# Side-chain substitutions in a minibinder against a Variovorax thioesterase

## The starting design

The starting design was a 68-residue minibinder modelled against 4-hydroxybenzoyl-CoA thioesterase from Variovorax, where it lay along a target strand.

Target sequence: MNVEIGFKHCDPAGIVFYPRYAEMVNDVVEHWFKHGLGVDFDCLHRVRRIAIPTVKLNCEFRAPSRLSEILIASLKVVAAGRSSLALRVDFEGQDEQPRVEVEVKLVFVAMETMRPMEIPADLRQSMQAY

Starting binder sequence: GKKIIEVRIEFKDDGKPFFVEATLYEDENGRKTLDIYYYSEDDRLKFPQDFDKYLEKVLKKLEEALKN

Folding the sequences together gives this model.
Amino acid sequence: MNVEIGFKHCDPAGIVFYPRYAEMVNDVVEHWFKHGLGVDFDCLHRVRRIAIPTVKLNCEFRAPSRLSEILIASLKVVAAGRSSLALRVDFEGQDEQPRVEVEVKLVFVAMETMRPMEIPADLRQSMQAY
Amino acid sequence: GKKIIEVRIEFKDDGKPFFVEATLYEDENGRKTLDIYYYSEDDRLKFPQDFDKYLEKVLKKLEEALKN
């Protein structure tokens, strides 16, 4: 997934401001559900009544990124428990240099109870390719 | 690592409080790490109704603290 750095991501010096990466990770994960797993968040929330809160996010900043750069975001499934999903998201420059390395933990939650639920079987199967 | 800044937001929804904590660390090599963690002191099995907004709120508070 390509991520173009715009003004909204940057501090006055044109360098990506650290908190913006957390928001960018959410965009990458949403994109992955839609295009990787075949289920977008609107379908999950409105139709399937499933919420996927992020319960842990750890970003390690390897190198700065600047306005107008295009970063390459990659995603791997590290582990899938009963209700939890651990992902690795890496942002690289066009030179394949690491910029930000991210660990994400999500929990599948039934919106009717707001309690953890088992990862749906179709999603669990689709995740195996990642 | 050395803690550079830490912000914490409390949410109250249907009973027990929940917290979101964001911490920026600097390790011995000068590398920075941002850690964001969602938790409850009592029971972490139930999530608040507005969970979608907690990350946005904690990041905004972190942003304000960094701009001092």

In the binder's third strand, K32, L34, I36 and Y38 formed backbone hydrogen bonds with target F61, C59, L57 and V55, respectively. The following loop set binder F47 against target P53, V55, V107 and V109. The binder's helix began with F51 beside target A51, P53 and M114, then laid L59, L62, E63 and L66 across the target surface between F17 and E23.

All structures and changes in binding described here were computed, and none was measured. Each step was made from, and compared with, the best design so far, called the reference. Substitutions always refer to the binder.

## Step 1: I36Y

I36Y was predicted to leave binding about the same. Like isoleucine, tyrosine touched target L57 and held the backbone hydrogen bond to it, and its ring also reached target T54 and K56. Binder F51, however, traded target A51 and M114 for T54, which may have offset the added contact. I36 was retained.

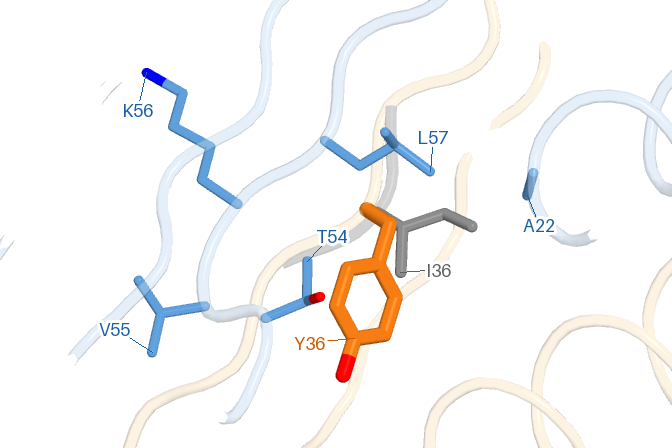
I36Y near target T54, K56 and L57, with the old side chain in gray, the new one in orange and target residues in blue. Only one of the repeated predictions is pictured each time, with dashes for its possible hydrogen bonds; the description keeps to bonds found in a majority of the models.

## Step 2: L62N

L62N was predicted to diminish binding greatly and was discarded. The helix leucine had rested against target P19, whereas the variant could not be placed reliably on the target. A polar amide is probably a poor substitute for leucine beside the nonpolar proline ring, and asparagine may also have weakened the helix.

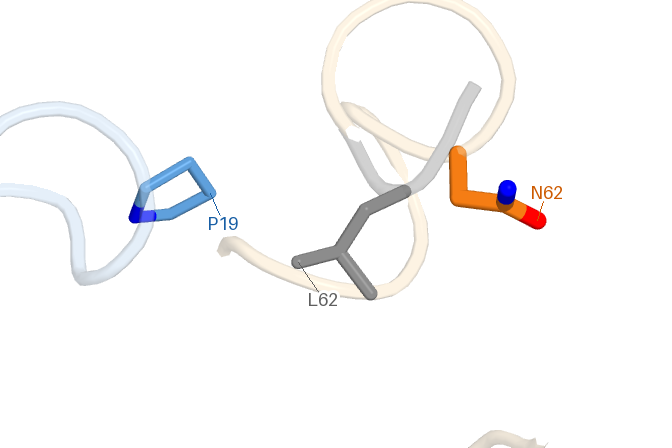
L62N beside target P19, with the variant laid onto the earlier design's pose.

## Step 3: F51Y

F51Y was predicted to boost binding, and the variant became the reference. At the start of the helix, tyrosine met target A51, P53 and M114 just as phenylalanine had. An aromatic ring suits this nonpolar patch, but the contacts did not reveal why the hydroxyl helped.

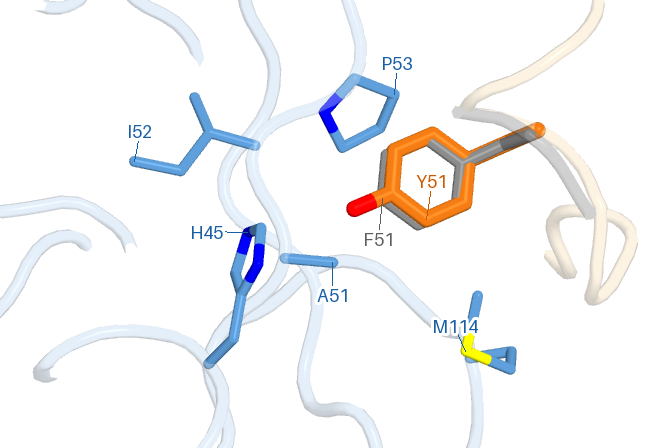
F51Y among target H45, A51, I52, P53 and M114.

## Step 4: L24F

Predicted binding was essentially unchanged by L24F, which was not kept. In the second strand, leucine had touched target Y18, and phenylalanine extended to target F61 as well. Elsewhere, binder K67 gained contact with target F17 while binder R31 lost its packing against target E60.

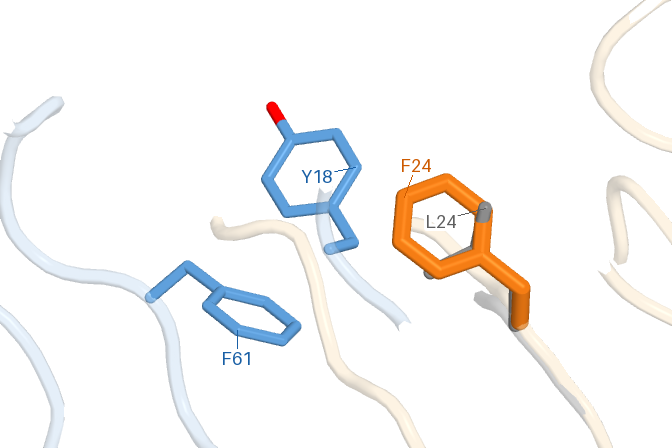
L24F beside target Y18 and F61.

## Step 5: I36V

I36V made no appreciable difference to predicted binding, so isoleucine stayed. Valine preserved the packing and backbone bond with target L57. Binder L59 lost contact with target P19 and E23, and binder K67 reached target F17. Together with I36Y, this suggested that the position tolerated a range of side-chain sizes.

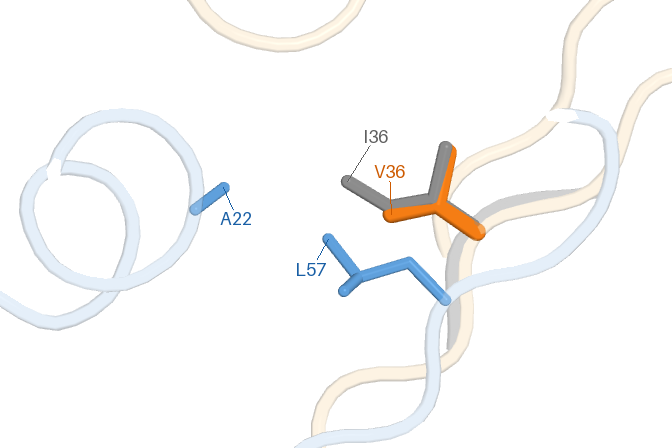
I36V next to target A22 and L57.

## Step 6: L34F

L34F was predicted to diminish binding and was dropped. Phenylalanine kept leucine's backbone bond to target C59 and its contact with target F61, while binder R31 ceased to lie against target E60. The ring may have been too bulky for this part of the strand pairing, although the contacts gave little explanation.

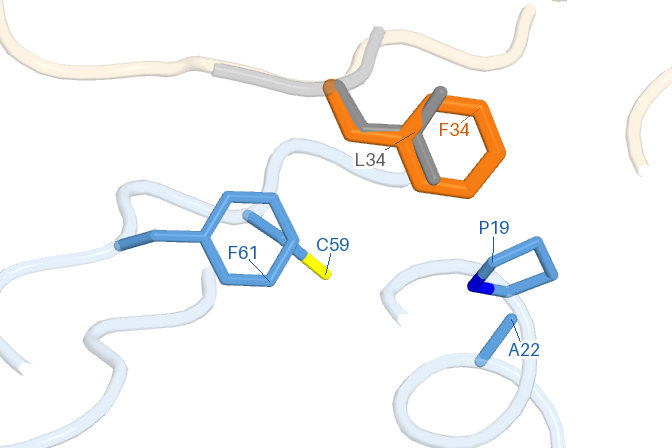
L34F among target P19, A22, C59 and F61.

## Step 7: Y38M and L45D

Together, Y38M and L45D were predicted to boost binding, and both were carried forward. Methionine preserved tyrosine's backbone bond and packing with target V55. In the loop, leucine had only grazed target M114, R115 and P116, whereas aspartate formed a salt bridge with target R115 and rested against P116. The new charge pair was a plausible source of the gain, but neither substitution was tested alone.

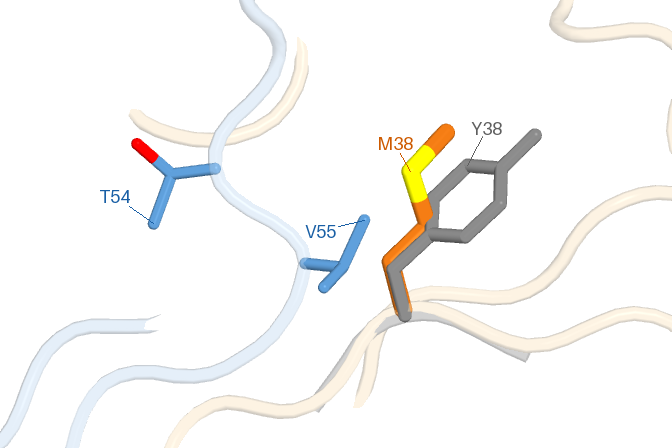
Y38M beside target T54 and V55.

## Step 8: D35E and E63A

With D35E and E63A, predicted binding stayed level, and neither was adopted. On the strand, aspartate had made marginal contact with target L57 and N58, and the longer glutamate reached target K56 to form a salt bridge. On the helix, alanine still touched target F17 but gave up target P19 and the salt bridge to R20, while removing a negative charge near target E23. These effects may have cancelled.

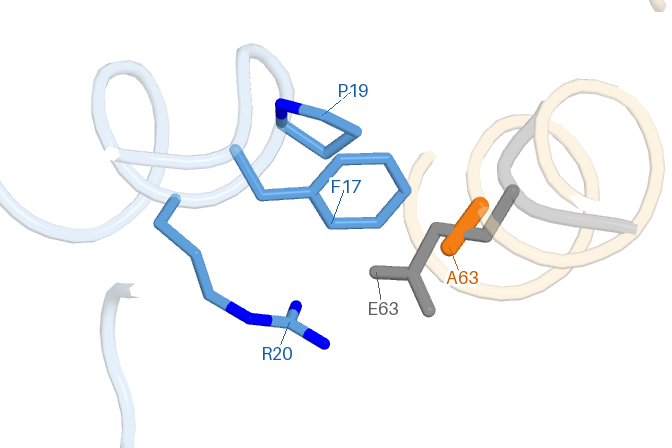
E63A near target F17, P19 and R20.

## Step 9: L34V and K46V

The pair L34V and K46V was predicted to diminish binding and was set aside. Binder V34 maintained the contacts with target C59 and F61 and added target Y18. In the loop, lysine had lain along target M114 and R115, but valine reached only R115. The lost loop contact or a poorer fit of the β-branched residue at position 34 could have been responsible.

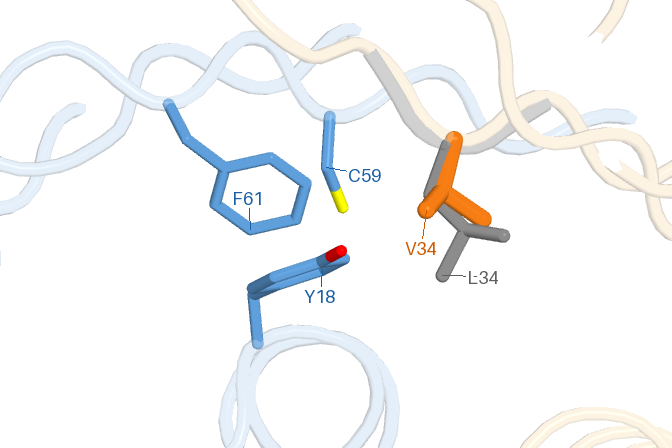
L34V with target Y18, C59 and F61.

## Step 10: L24F

Applied to the updated reference, L24F was predicted to have little effect on binding. Leucine was only loosely in touch with target Y18 and F61, and phenylalanine settled against them. The closer aromatic contact brought no evident benefit, and L24 remained.

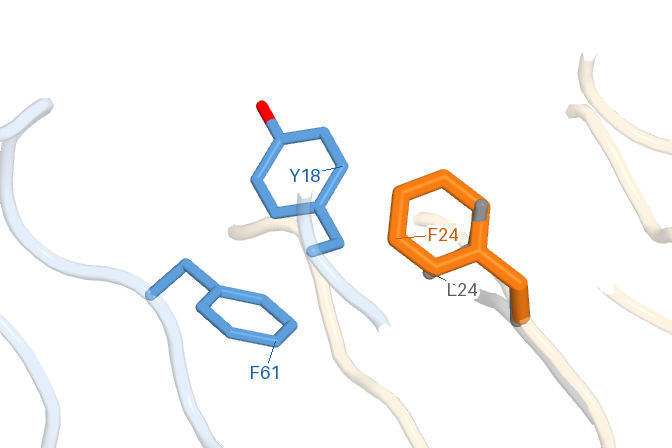
L24F facing target Y18 and F61.

## Step 11: T33S, Y37E, Q49R and L66I

The combination of T33S, Y37E, Q49R and L66I was predicted to boost binding and became the reference. Binder S33 lay against target E60, which threonine had only brushed, while binder R31 lost its packing there. Binder E37 largely gave up tyrosine's contact with target K56 and formed no salt bridge with it.

Binder R49 kept the loop's contact with target M114, and binder I66 covered target F17 and P19 as leucine had. Neighbouring binder K67 also came to touch target F17. The gain could not be assigned to any single substitution.

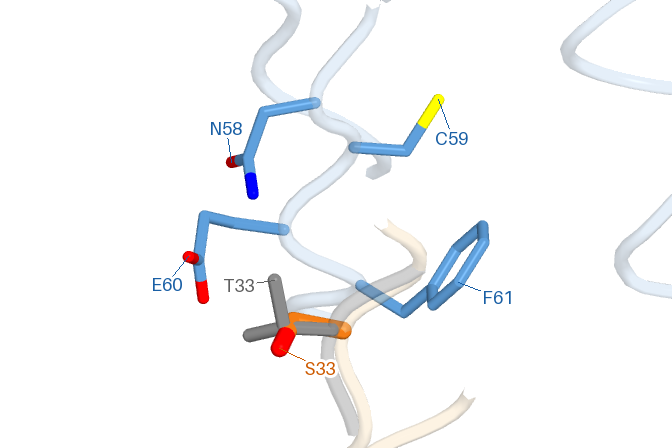
T33S alongside target N58, C59, E60 and F61.

## Step 12: F18Y

F18Y was predicted neither to boost nor to diminish binding appreciably, and it was not adopted. Neither ring at this second-strand position made lasting contact with the target. Farther away, binder Y51 left target M114 for I52, bonding to its backbone, and binder D45 gained a backbone hydrogen bond with target R115. Binder Y54 lost its bond to target T54.

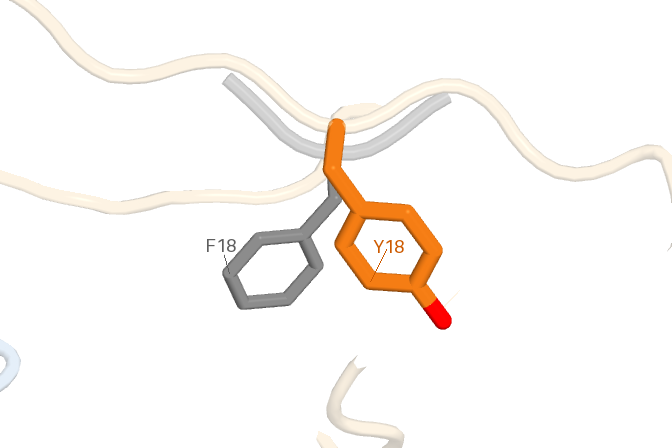
F18Y in the binder, with no target residue close enough to be drawn.

## Step 13: E37Y and M38Y

Restoring the original tyrosines with E37Y and M38Y left predicted binding much as it was, and the reference stood. Binder Y37 regained contact with target K56, and binder Y38 engaged target V55 as methionine had. Among other shifts, binder L59 and I66 lost target P19, and binder K16 approached the like-charged target R115. The result hinted that the gains in steps 7 and 11 owed more to the other substitutions made there.

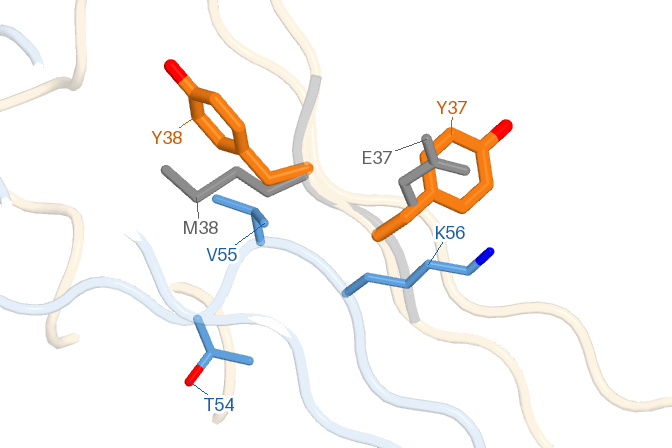
M38Y and E37Y opposite target T54, V55 and K56.

## Step 14: L24F

On this reference, L24F was predicted to diminish binding and was rejected. Phenylalanine firmed up leucine's faint contact with target Y18, and binder K32 gained packing against target F61. These contacts did not explain why a previously neutral substitution now carried a cost, which may have depended on the changes from step 11.

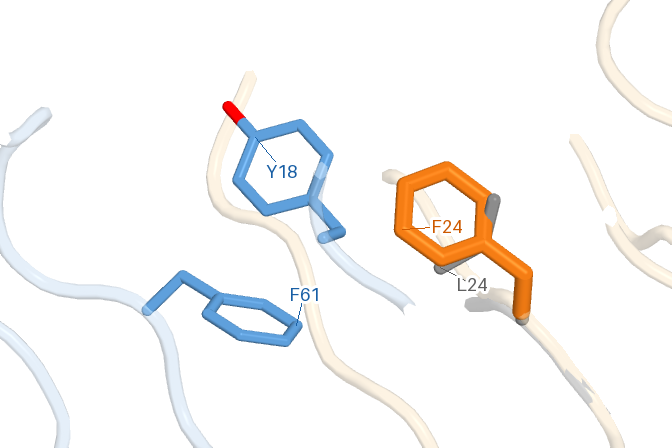
L24F close to target Y18 and F61.

## Step 15: L55M

No clear change in binding was predicted for L55M. The helix leucine had skimmed target A22 and N26, whereas the more flexible methionine leaned against target T54. Either nonpolar side chain appeared acceptable, and leucine was retained.

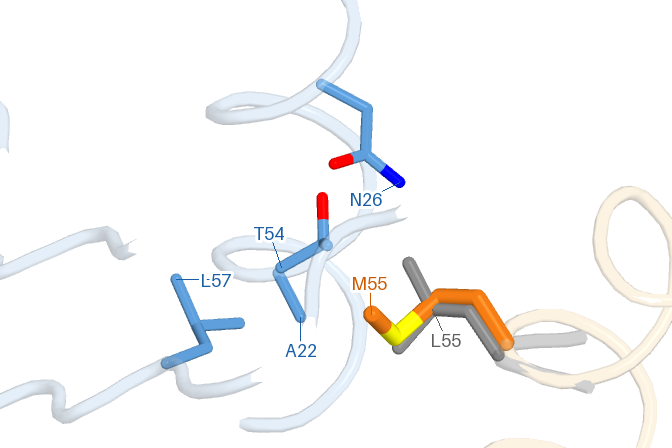
L55M among target A22, N26, T54 and L57.

## Step 16: K32L and E37P

K32L with E37P was predicted to diminish binding, and neither was kept. Leucine reproduced lysine's contact with target Y18 and its backbone bond to target F61. Proline, like glutamate, hardly met the target. Binder M38 and Y39 gained contact with target T54 and V55, respectively, but binder Y54 lost its hydrogen bond to the backbone of target T54. Proline lacks an amide hydrogen and may have distorted the strand, although its effect was not isolated.

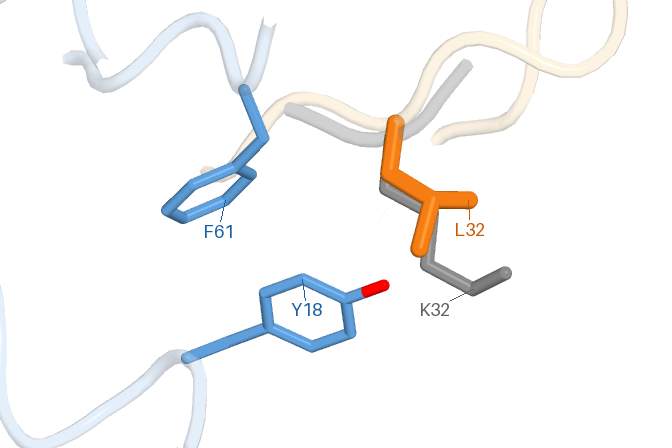
K32L beside target Y18 and F61.

## Step 17: L34R and E37Q

L34R and E37Q were predicted to diminish binding sharply and were discarded. Arginine left target F61 to lie against and hydrogen-bond with target Y18, and its backbone partner changed from target C59 to L57. Binder Q37 lost even glutamate's marginal contacts. Binder K32 parted from target Y18 and F61, and binder S33 from target E60. The strand pairing appeared to have slipped, plausibly because a long, charged side chain could not occupy leucine's nonpolar site.

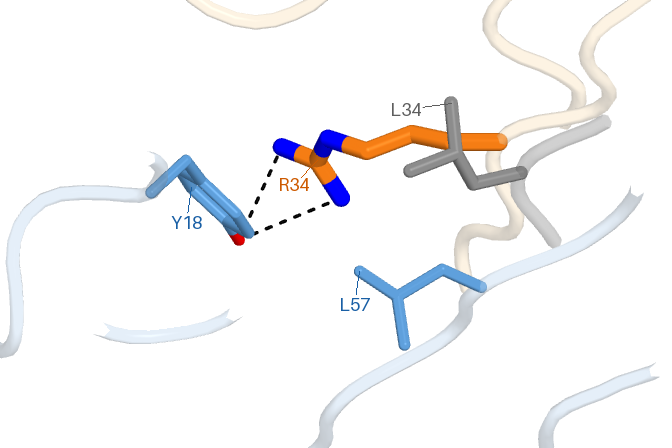
L34R near target Y18 and L57, with the old binder laid onto the new pose.

## Step 18: I36E and L62H

Combining I36E with L62H was predicted to diminish binding severely, so the reference was unchanged. Isoleucine had lain against target L57 and leucine had lightly touched target P19, but the variant had no dependable placement from which to read new contacts. Burying a carboxylate beside target L57 would probably be costly, and position 62 had already responded poorly to a polar residue. Either substitution might have sufficed.

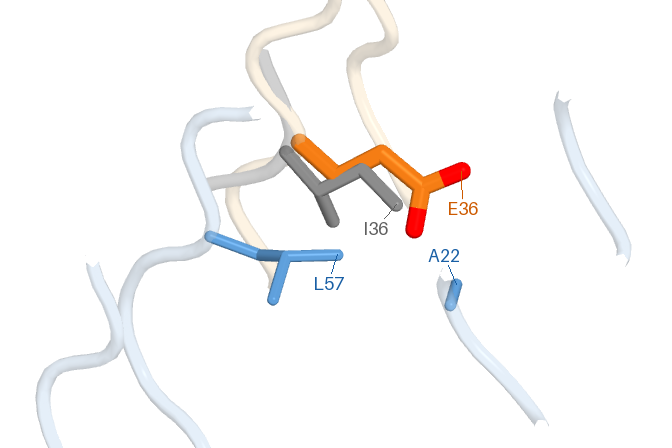
I36E next to target A22 and L57.

## Step 19: L24Y and L62V

L24Y plus L62V was predicted to diminish binding and was not carried forward. Tyrosine sat more closely against target Y18 than leucine had, while valine lost the light contact with target P19. Binder L59 also left target P19, binder S33 left target E60, and the bond from binder Y54 to target T54 disappeared. Valine is shorter and less suited to a helix, which may have altered how the helix sat, but a ring at position 24 had also been unfavorable on this reference.

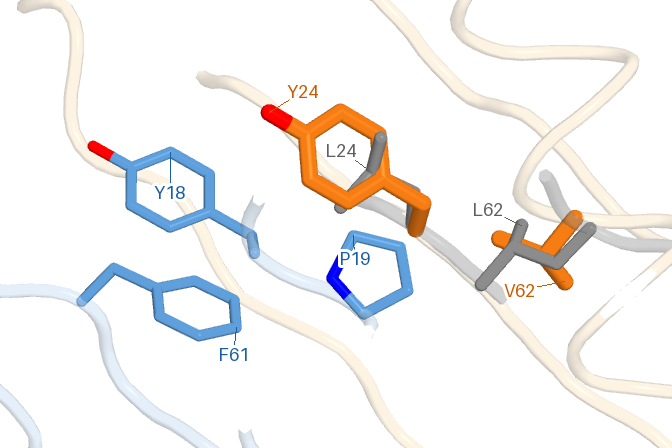
L24Y and L62V around target Y18, P19 and F61.

## The final design

The best design was the reference from step 11, carrying T33S, Y37E, Y38M, L45D, Q49R, F51Y and L66I. Together these were predicted to boost binding greatly over the start, and the interface was modelled with confidence.

Final binder sequence: GKKIIEVRIEFKDDGKPFFVEATLYEDENGRKSLDIEMYSEDDRDKFPRDYDKYLEKVLKKLEEAIKN

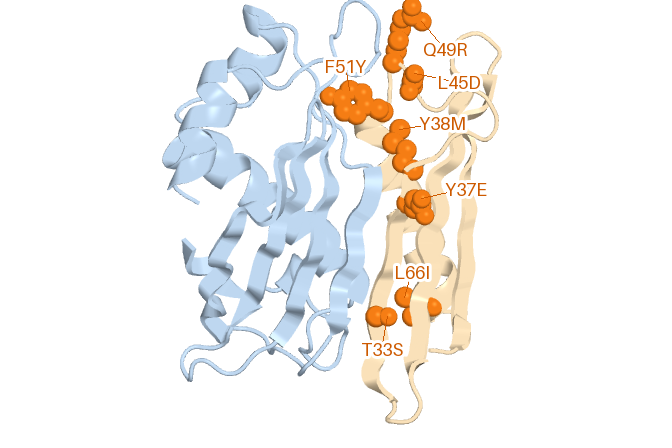
The whole final complex, with the target in pale blue, the binder in pale orange and side chains that differ from the start as orange spheres.

## What the predictions favored

The predictions favored a binder strand whose positions 32, 34, 36 and 38 paired by backbone with target V55 through F61. Leucine was preferred at 34, against target F61: phenylalanine fared worse alone, as did valine and arginine in pairs. Position 36 accepted isoleucine, valine or tyrosine against target L57, and 38 accommodated methionine or tyrosine.

In the loop, binder F47 covered the nonpolar patch around target P53, although its replacement was never tested. Tyrosine at binder position 51 was the only gain isolated to one substitution. Aspartate at 45, near target R115, belonged to a favorable pair, but its salt bridge was not evident in the final model. Along the helix, the favored design placed aliphatic side chains at 59, 62 and 66 around target P19, and every variant that replaced binder L62 lost predicted binding despite that residue's modest contact.

The results argued against polar or shorter residues at binder position 62 and, on evidence from paired substitutions, against charge at 34 or 36 and proline in the pairing strand. Aromatic rings at binder position 24 added contact without ever boosting predicted binding.